# Mutating a nanobody against a CdiI immunity protein

The target is a CdiI immunity protein domain-containing protein from Cytophagia.

Target sequence: MNNSFDNLRVVFNIFSEEYDLTLDQNLGSLELSIKEGYIDELQLKKEIKQALEDPEFQWLDFAIENRLIVYNKANYNNESIKQYFLSLICEFLKVD

Starting nanobody (both chains are numbered sequentially, with no antibody scheme): QVQLVESGGGLVQAGGSLRLSCTASGYISIILRMAWYRQAPGKERELVAAISISGSTDYADSVKGRFTISRDNTKNTVSLQMDSLKPEDTAVYYCNAVLLDLDTLDPLDFWGQGTQVTVSS

Predicted starting complex, target first:
Amino acid sequence: MNNSFDNLRVVFNIFSEEYDLTLDQNLGSLELSIKEGYIDELQLKKEIKQALEDPEFQWLDFAIENRLIVYNKANYNNESIKQYFLSLICEFLKVD
Amino acid sequence: QVQLVESGGGLVQAGGSLRLSCTASGYISIILRMAWYRQAPGKERELVAAISISGSTDYADSVKGRFTISRDNTKNTVSLQMDSLKPEDTAVYYCNAVLLDLDTLDPLDFWGQGTQVTVSS
Repeated sequence: MNNSFDNLRVVFNIFSEEYDLTLDQNLGSLELSIKEGYIDELQLKKEIKQALEDPEFQWLDFAIENRLIVYNKANYNNESIKQYFLSLICEFLKVD
Repeated sequence: QVQLVESGGGLVQAGGSLRLSCTASGYISIILRMAWYRQAPGKERELVAAISISGSTDYADSVKGRFTISRDNTKNTVSLQMDSLKPEDTAVYYCNAVLLDLDTLDPLDFWGQGTQVTVSS
């Protein structure tokens, strides 16, 4: 039933702490996923804008649900996940 | 519009300290990153220190252990504490902020006008 944010869910999973990958490796996976069509970049941008503009968006629940955060969940909250995600956006945009 | 207002530059003897400050003002969206760059005469502008919205820091090798960047997200202010200054640190120091355009999700770079730091021997 939950089809909203389908592309953002893939992005969160790419950066999952479970993979024990470097930031550069995860950024490379994101770039490849967009290039190969597993992520719709235009729709992803709309999803990101929607999440950032929604004051009720549950960043922590979304991160847990999509396995960005698996360990030490008590160390995080909605604001810390949002800030971490924004840092990833900053790094990805500079690759171009 | 966004403006970066810098302060704290000046003349100091080697071994001394300075604290640079930069405040972003205007219609501020989300600031993803704030940084200090420097440019000495005849050289290319180089990164000195950067700090992300999550608090992660990055430093040029030449300043590690001597310079400390810090950020106050509630005031949109970045500071650079510069200790144990050397004549080689002489440069114009520029504040940089990268903002997120929420309509396009493109980065927007803003730069201060620069502040002179001169370290005498």

All structures and binding effects here are computed predictions, not measurements.

## I53W + P107Y

Flag on I53W + P107Y: a predicted affinity loss. In the starting binder, Ile53 in CDR2 rests against the target's helical Gln83, Leu86 and Ser87, while Pro107 in CDR3 meets target Leu93. The mutant has no reliable docked structure. The aromatic rings may be too bulky, though neither can be blamed individually. The starting design remains the parent sequence.

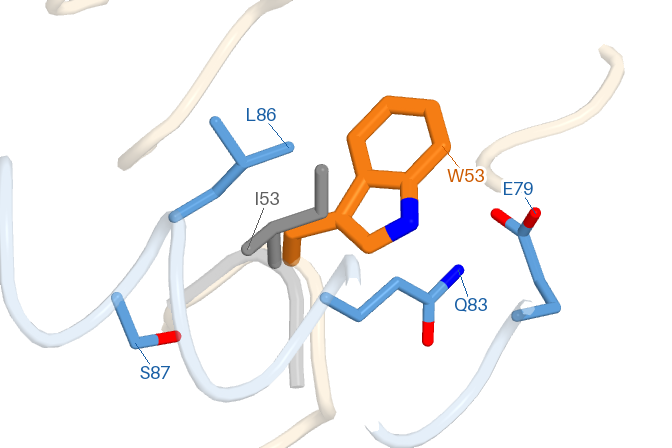
I53W laid onto the parent's pose near target Gln83, Leu86 and Ser87, with the old side chain gray, the new one orange and target residues blue. Throughout, dashed lines are the polar contacts of just the one model drawn; the description keeps to bonds found in a majority of the models.

## R33K + P107A

What R33K + P107A produces, in the prediction, is much tighter binding. Like the arginine before it, CDR1's Lys33 lies against target Cys90 and near the like-charged Lys94, but it adds a salt bridge to target Glu91. Ala107 keeps the Leu93 contact and also reaches Lys94.

Elsewhere in the binder, Val98 meets target Lys94, while Leu105 packing and a Leu102 backbone hydrogen bond engage target Lys49. Removing proline's ring may let CDR3 settle, but the two mutations' contributions can't be separated. Both enter the parent sequence.

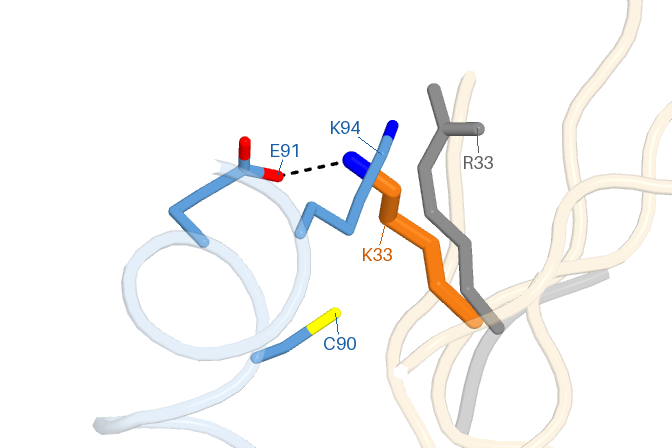
R33K with target Cys90, Glu91 and Lys94.

## S54D + D106E

The S54D + D106E pair is predicted to boost affinity for the target. In CDR2, Asp54 keeps serine's contact with target Gln83 and hydrogen bond to Ser87, and adds packing against Tyr84 and Ser87. A short carboxylate plausibly suits this polar patch.

In CDR3, Glu106 gives up aspartate's salt bridge to target Lys45 and only grazes Leu93, and binder Ala107 loses its Lys94 contact. The contacts point to Asp54 as the useful change, though it isn't tested alone. Both mutations are carried forward.

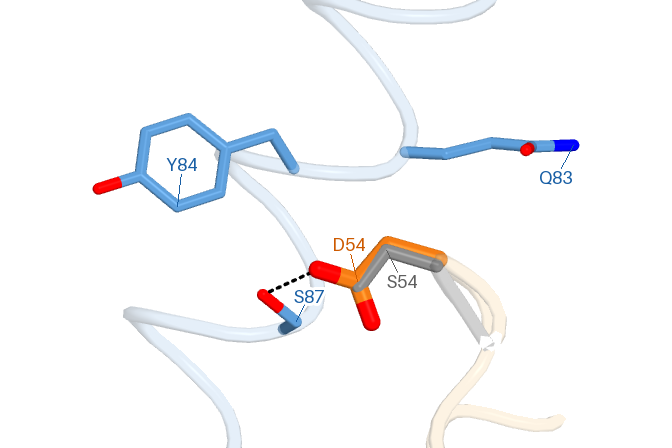
S54D with target Gln83, Tyr84 and Ser87.

## D54M + L105Q

The D54M + L105Q variant is predicted to bind the target far worse. No dependable pose emerges, so any explanation is inference. Methionine can't be expected to match Asp54's hydrogen bond to target Ser87, and glutamine puts a polar amide where CDR3's Leu105 covers target Ile48 and Lys45. The parent sequence stands.

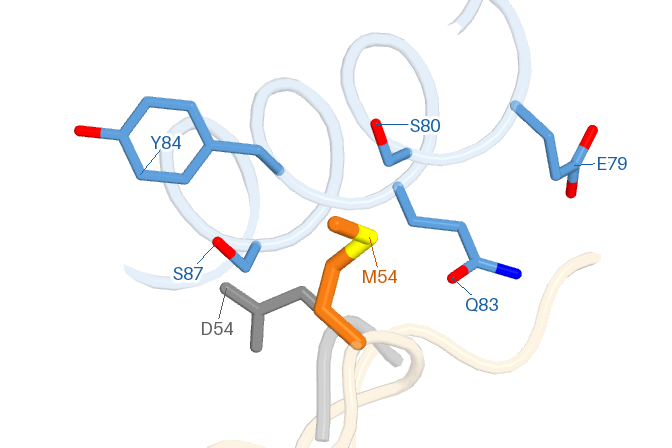
D54M laid onto the parent's pose near target Gln83, Tyr84 and Ser87.

## L100P

With L100P, the modelled association with the target seems to deteriorate sharply. Leu100 in CDR3 only brushes the target's hydrophobic Leu52, Leu86, Ile89 and Leu93, yet the mutant can't be placed with confidence. Proline restricts the backbone and removes an amide hydrogen, so a distorted loop is a reasonable guess. Leucine stays.

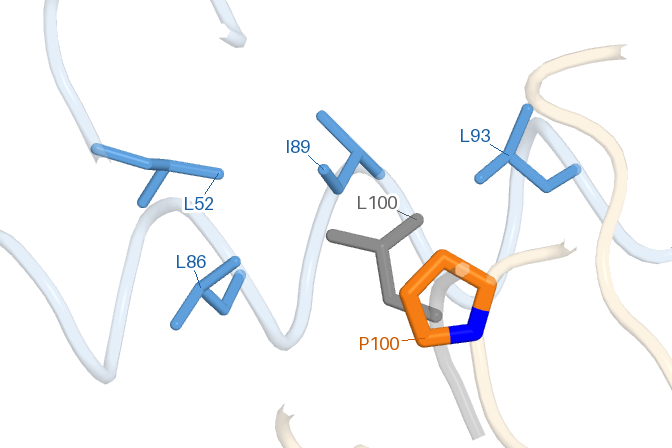
L100P laid onto the parent's pose near target Leu52, Leu86, Ile89 and Leu93.

## A107S

What A107S does, basically, is reduce predicted binding. Serine skims target Leu93 just as alanine does, but the salt bridge between binder Lys33 and target Glu91 disappears. A hydroxyl may be a poor neighbor for leucine, although the local contacts don't explain the lost bridge. Alanine is retained.

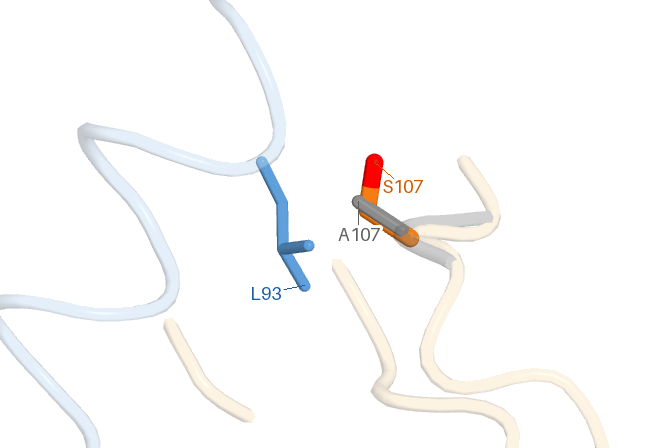
A107S with target Leu93.

## A107V

Flag on A107V: a large predicted affinity loss. Valine makes fuller contact with target Leu93 than alanine does, yet binder Lys33 again loses target Glu91. Perhaps the branched side chain nudges the binder out of position. Taken with serine, this suggests that position 107 tolerates little beyond a methyl group. The parent sequence is unchanged.

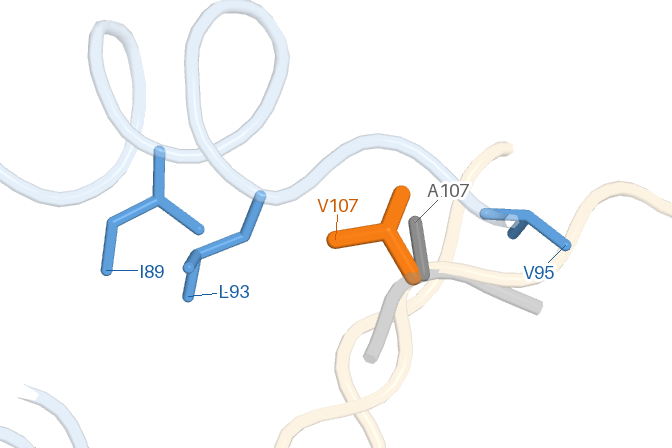
A107V with target Ile89, Leu93 and Val95.

## I30W + D54L

What I30W + D54L is expected to produce is much weaker binding. In CDR1, Ile30 touches target Leu52 and Leu86; tryptophan keeps Leu86 but trades Leu52 for Lys82. Binder Leu54 covers the same target residues as aspartate but can't hydrogen-bond to Ser87.

Meanwhile, binder Lys33 leaves target Cys90 and Glu91 for Val95 and Asp96, and binder Val98 also meets Val95. The binder appears to shift, and either mutation could be responsible. Neither is kept.

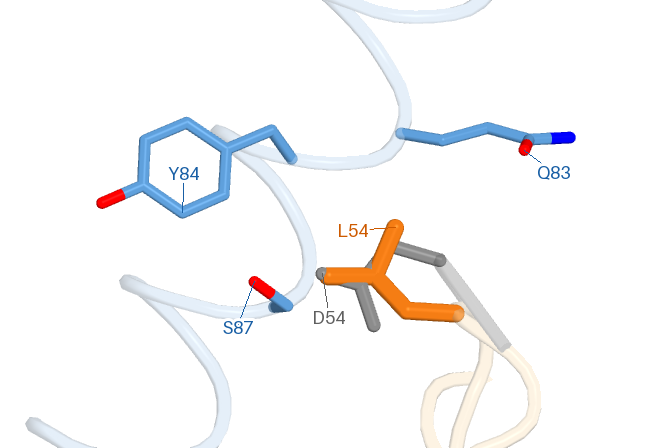
D54L with target Gln83, Tyr84 and Ser87.

## I53V + E106D

The I53V + E106D pair compromises predicted affinity for the target. Binder Val53 meets target Gln83, Leu86 and Ser87, as isoleucine does. Asp106 only grazes target Lys45 and Leu93, without recovering its earlier salt bridge. The smaller valine may fill its site less well, but such similar contacts don't really explain the drop. Both are discarded.

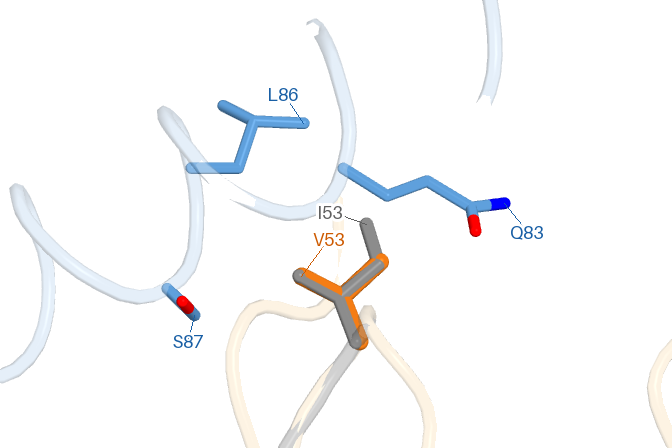
I53V with target Gln83, Leu86 and Ser87.

## D54I

The D54I variant binds the target worse in the model. Isoleucine still lies against target Gln83 and Ser87, but loses the Tyr84 contact and the Ser87 hydrogen bond. Binder Lys33 swaps its Glu91 bridge for a hydrogen bond to the backbone of target Val95, which binder Val98 now touches too.

This mutant isolates position 54 and agrees with the methionine and leucine pairs: the site seems to want a hydrogen-bonding side chain. Asp54 stays.

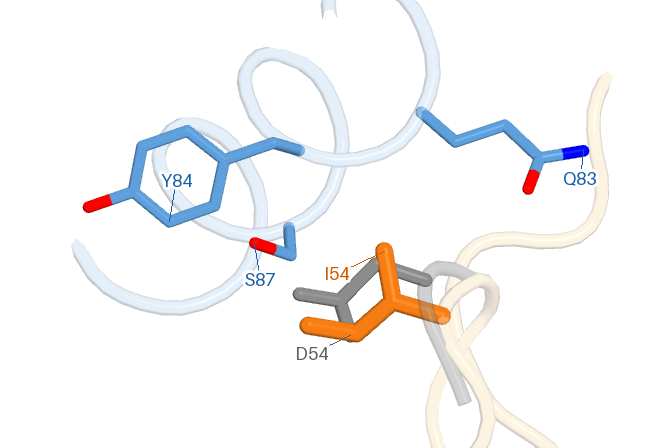
D54I with target Gln83, Tyr84 and Ser87.

## I30L + L105F

With I30L + L105F, the computed association seems to deteriorate badly. Binder Leu30 keeps target Leu86 but drops Leu52. Phe105 adds target Ile89 to leucine's Lys45 and Ile48 contacts, and binder Leu102 settles against target Lys49.

However, the binder loses both Lys33's bridge to Glu91 and Asp54's packing on Tyr84. The ring may gain its contact by displacing the other loops, though I30L could also contribute. The parent sequence stands.

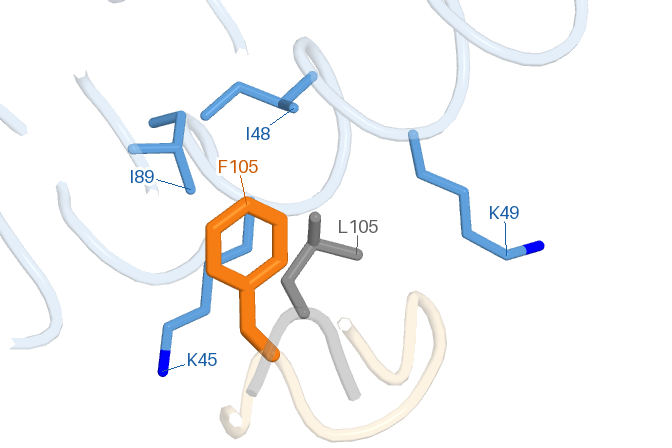
L105F with target Lys45, Ile48, Lys49 and Ile89.

## D103K + A107I

What D103K + A107I does, basically, is cut predicted binding severely. Asp103 in CDR3 forms a salt bridge with target Lys49, so lysine would replace attraction with repulsion. Isoleucine brings bulk beside target Leu93, where valine already fares poorly. The mutant yields no trustworthy pose, and either change might be enough. Neither is adopted.

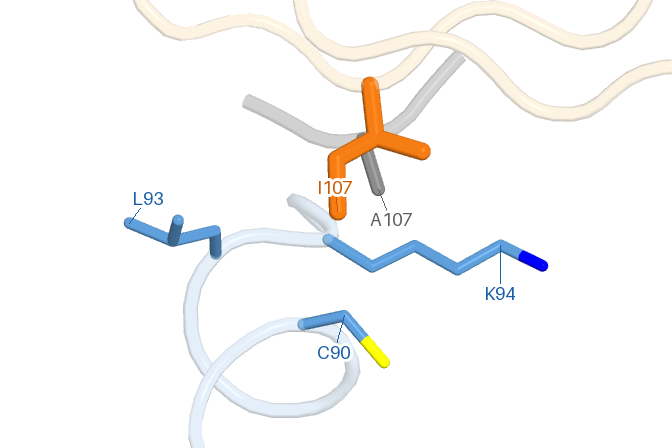
A107I with target Cys90, Leu93 and Lys94.

## K33S + I53Y

Flag on K33S + I53Y: a steep predicted affinity loss, with no credible complex to inspect. Serine lacks the charge and reach that let binder Lys33 pair with target Glu91 across Cys90. Tyrosine, like tryptophan, may crowd the target helix around Leu86. Both explanations are untested individually, and the parent sequence is kept.

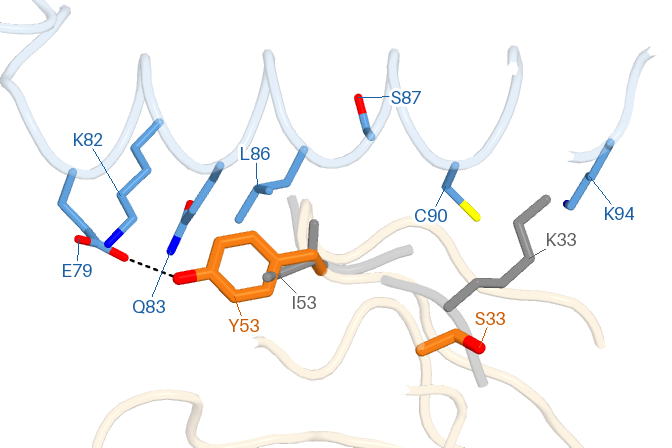
I53Y and K33S with target residues including Gln83, Leu86, Ser87, Cys90 and Lys94.

## I53L + A107W

What I53L + A107W produces is far weaker predicted binding. Again the binder's position is uncertain. Leucine keeps isoleucine's size but changes the shape presented to target Gln83, Leu86 and Ser87. Tryptophan beside target Leu93 is the likelier culprit, given the other results at 107, so this says little about Leu53. Both are dropped.

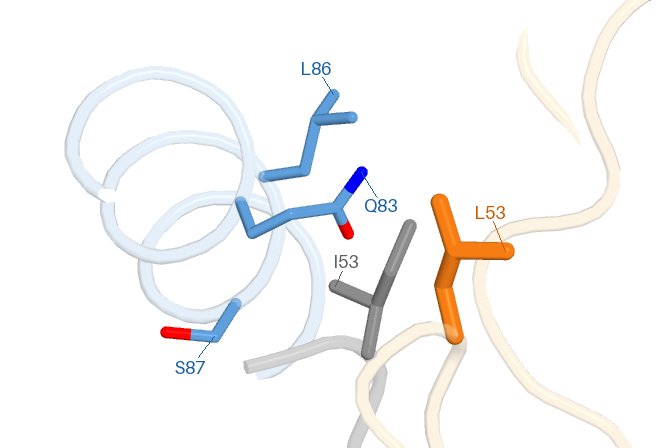
I53L with target Gln83, Leu86 and Ser87.

## L105I

The L105I mutation greatly boosts predicted affinity for the target. Isoleucine keeps leucine's contacts with target Lys45 and Ile48 and adds Lys49 and Leu93. Further along CDR3, Glu106 now lies against target Val95, while Ala107 touches Lys94 and forms a backbone-to-backbone hydrogen bond with Leu93.

Size and hydrophobicity hardly change, so shape is the likely cause. Branching closer to the backbone may fit this groove better and align CDR3 with the target's tail. Ile105 joins the parent sequence.

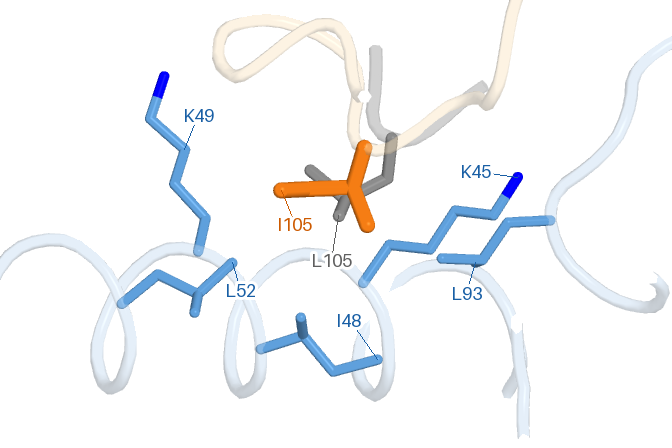
L105I with target Lys45, Ile48, Lys49, Leu52 and Leu93.

## L108D

The L108D variant is predicted to bind the target about as well. Either side chain at this CDR3 position makes only glancing contact with target Val95. Binder Glu106 gains a salt bridge to target Lys45, and binder Lys33 no longer sits close to target Lys94. These changes look favorable, and the contacts don't show why they bring no clear gain. Leu108 stays.

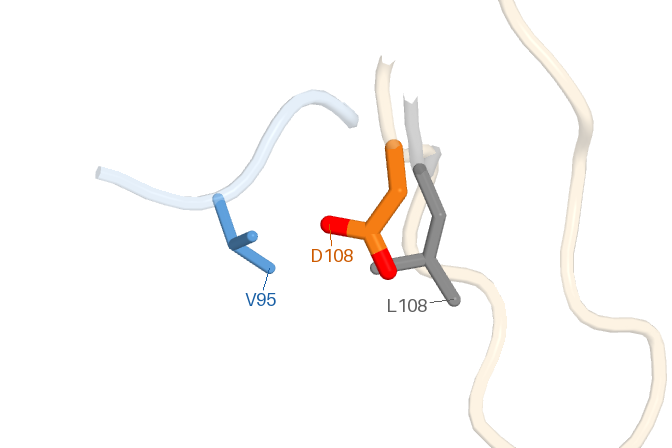
L108D with target Val95.

## The resulting design

The best design carries R33K + S54D + L105I + D106E + P107A. It has a confidently modelled interface and is predicted to bind far better than the starting nanobody.

Final sequence: QVQLVESGGGLVQAGGSLRLSCTASGYISIILKMAWYRQAPGKERELVAAISIDGSTDYADSVKGRFTISRDNTKNTVSLQMDSLKPEDTAVYYCNAVLLDLDTIEALDFWGQGTQVTVSS

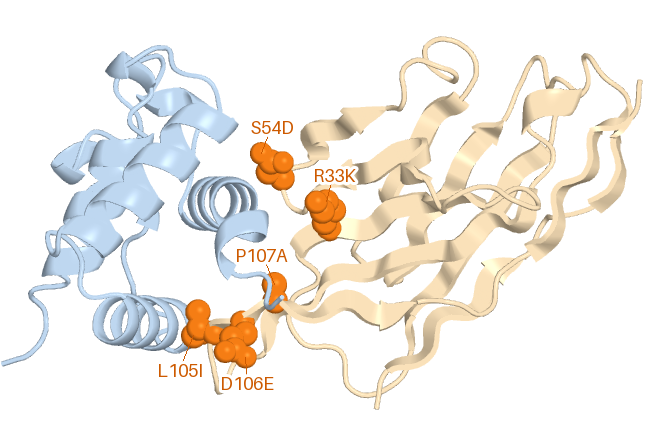
The final complex, with the target pale blue, the binder pale orange and the mutated side chains as orange spheres.

## What this target wants from a binder

The predictions favor well-fitted aliphatic side chains against the target's helices. Binder Ile105 sits among target Lys45, Ile48, Lys49 and Leu93, while binder Leu32, Ile53 and Val98 cover the stretch through target Leu86, Cys90 and Lys94. A small alanine at binder position 107 goes with close backbone pairing to target Leu93 and Val95.

Around that packing, they favor complementary polar groups: binder Lys33 for target Glu91, Asp54 for Ser87, Asp103 for Lys49 and Asp109 for Lys94. The Glu91 bridge is worth watching, since several mutants with weaker predicted binding lose it even when the mutation lies elsewhere. Binder position 108 accepts either leucine or aspartate.

The predictions argue against hydrophobic residues at binder position 54, anything larger than alanine at 107, and proline at 100. Aromatics at 30, 53 or 105, glutamine at 105, serine at 33 and lysine at 103 also look unfavorable, though that evidence comes only from paired mutations.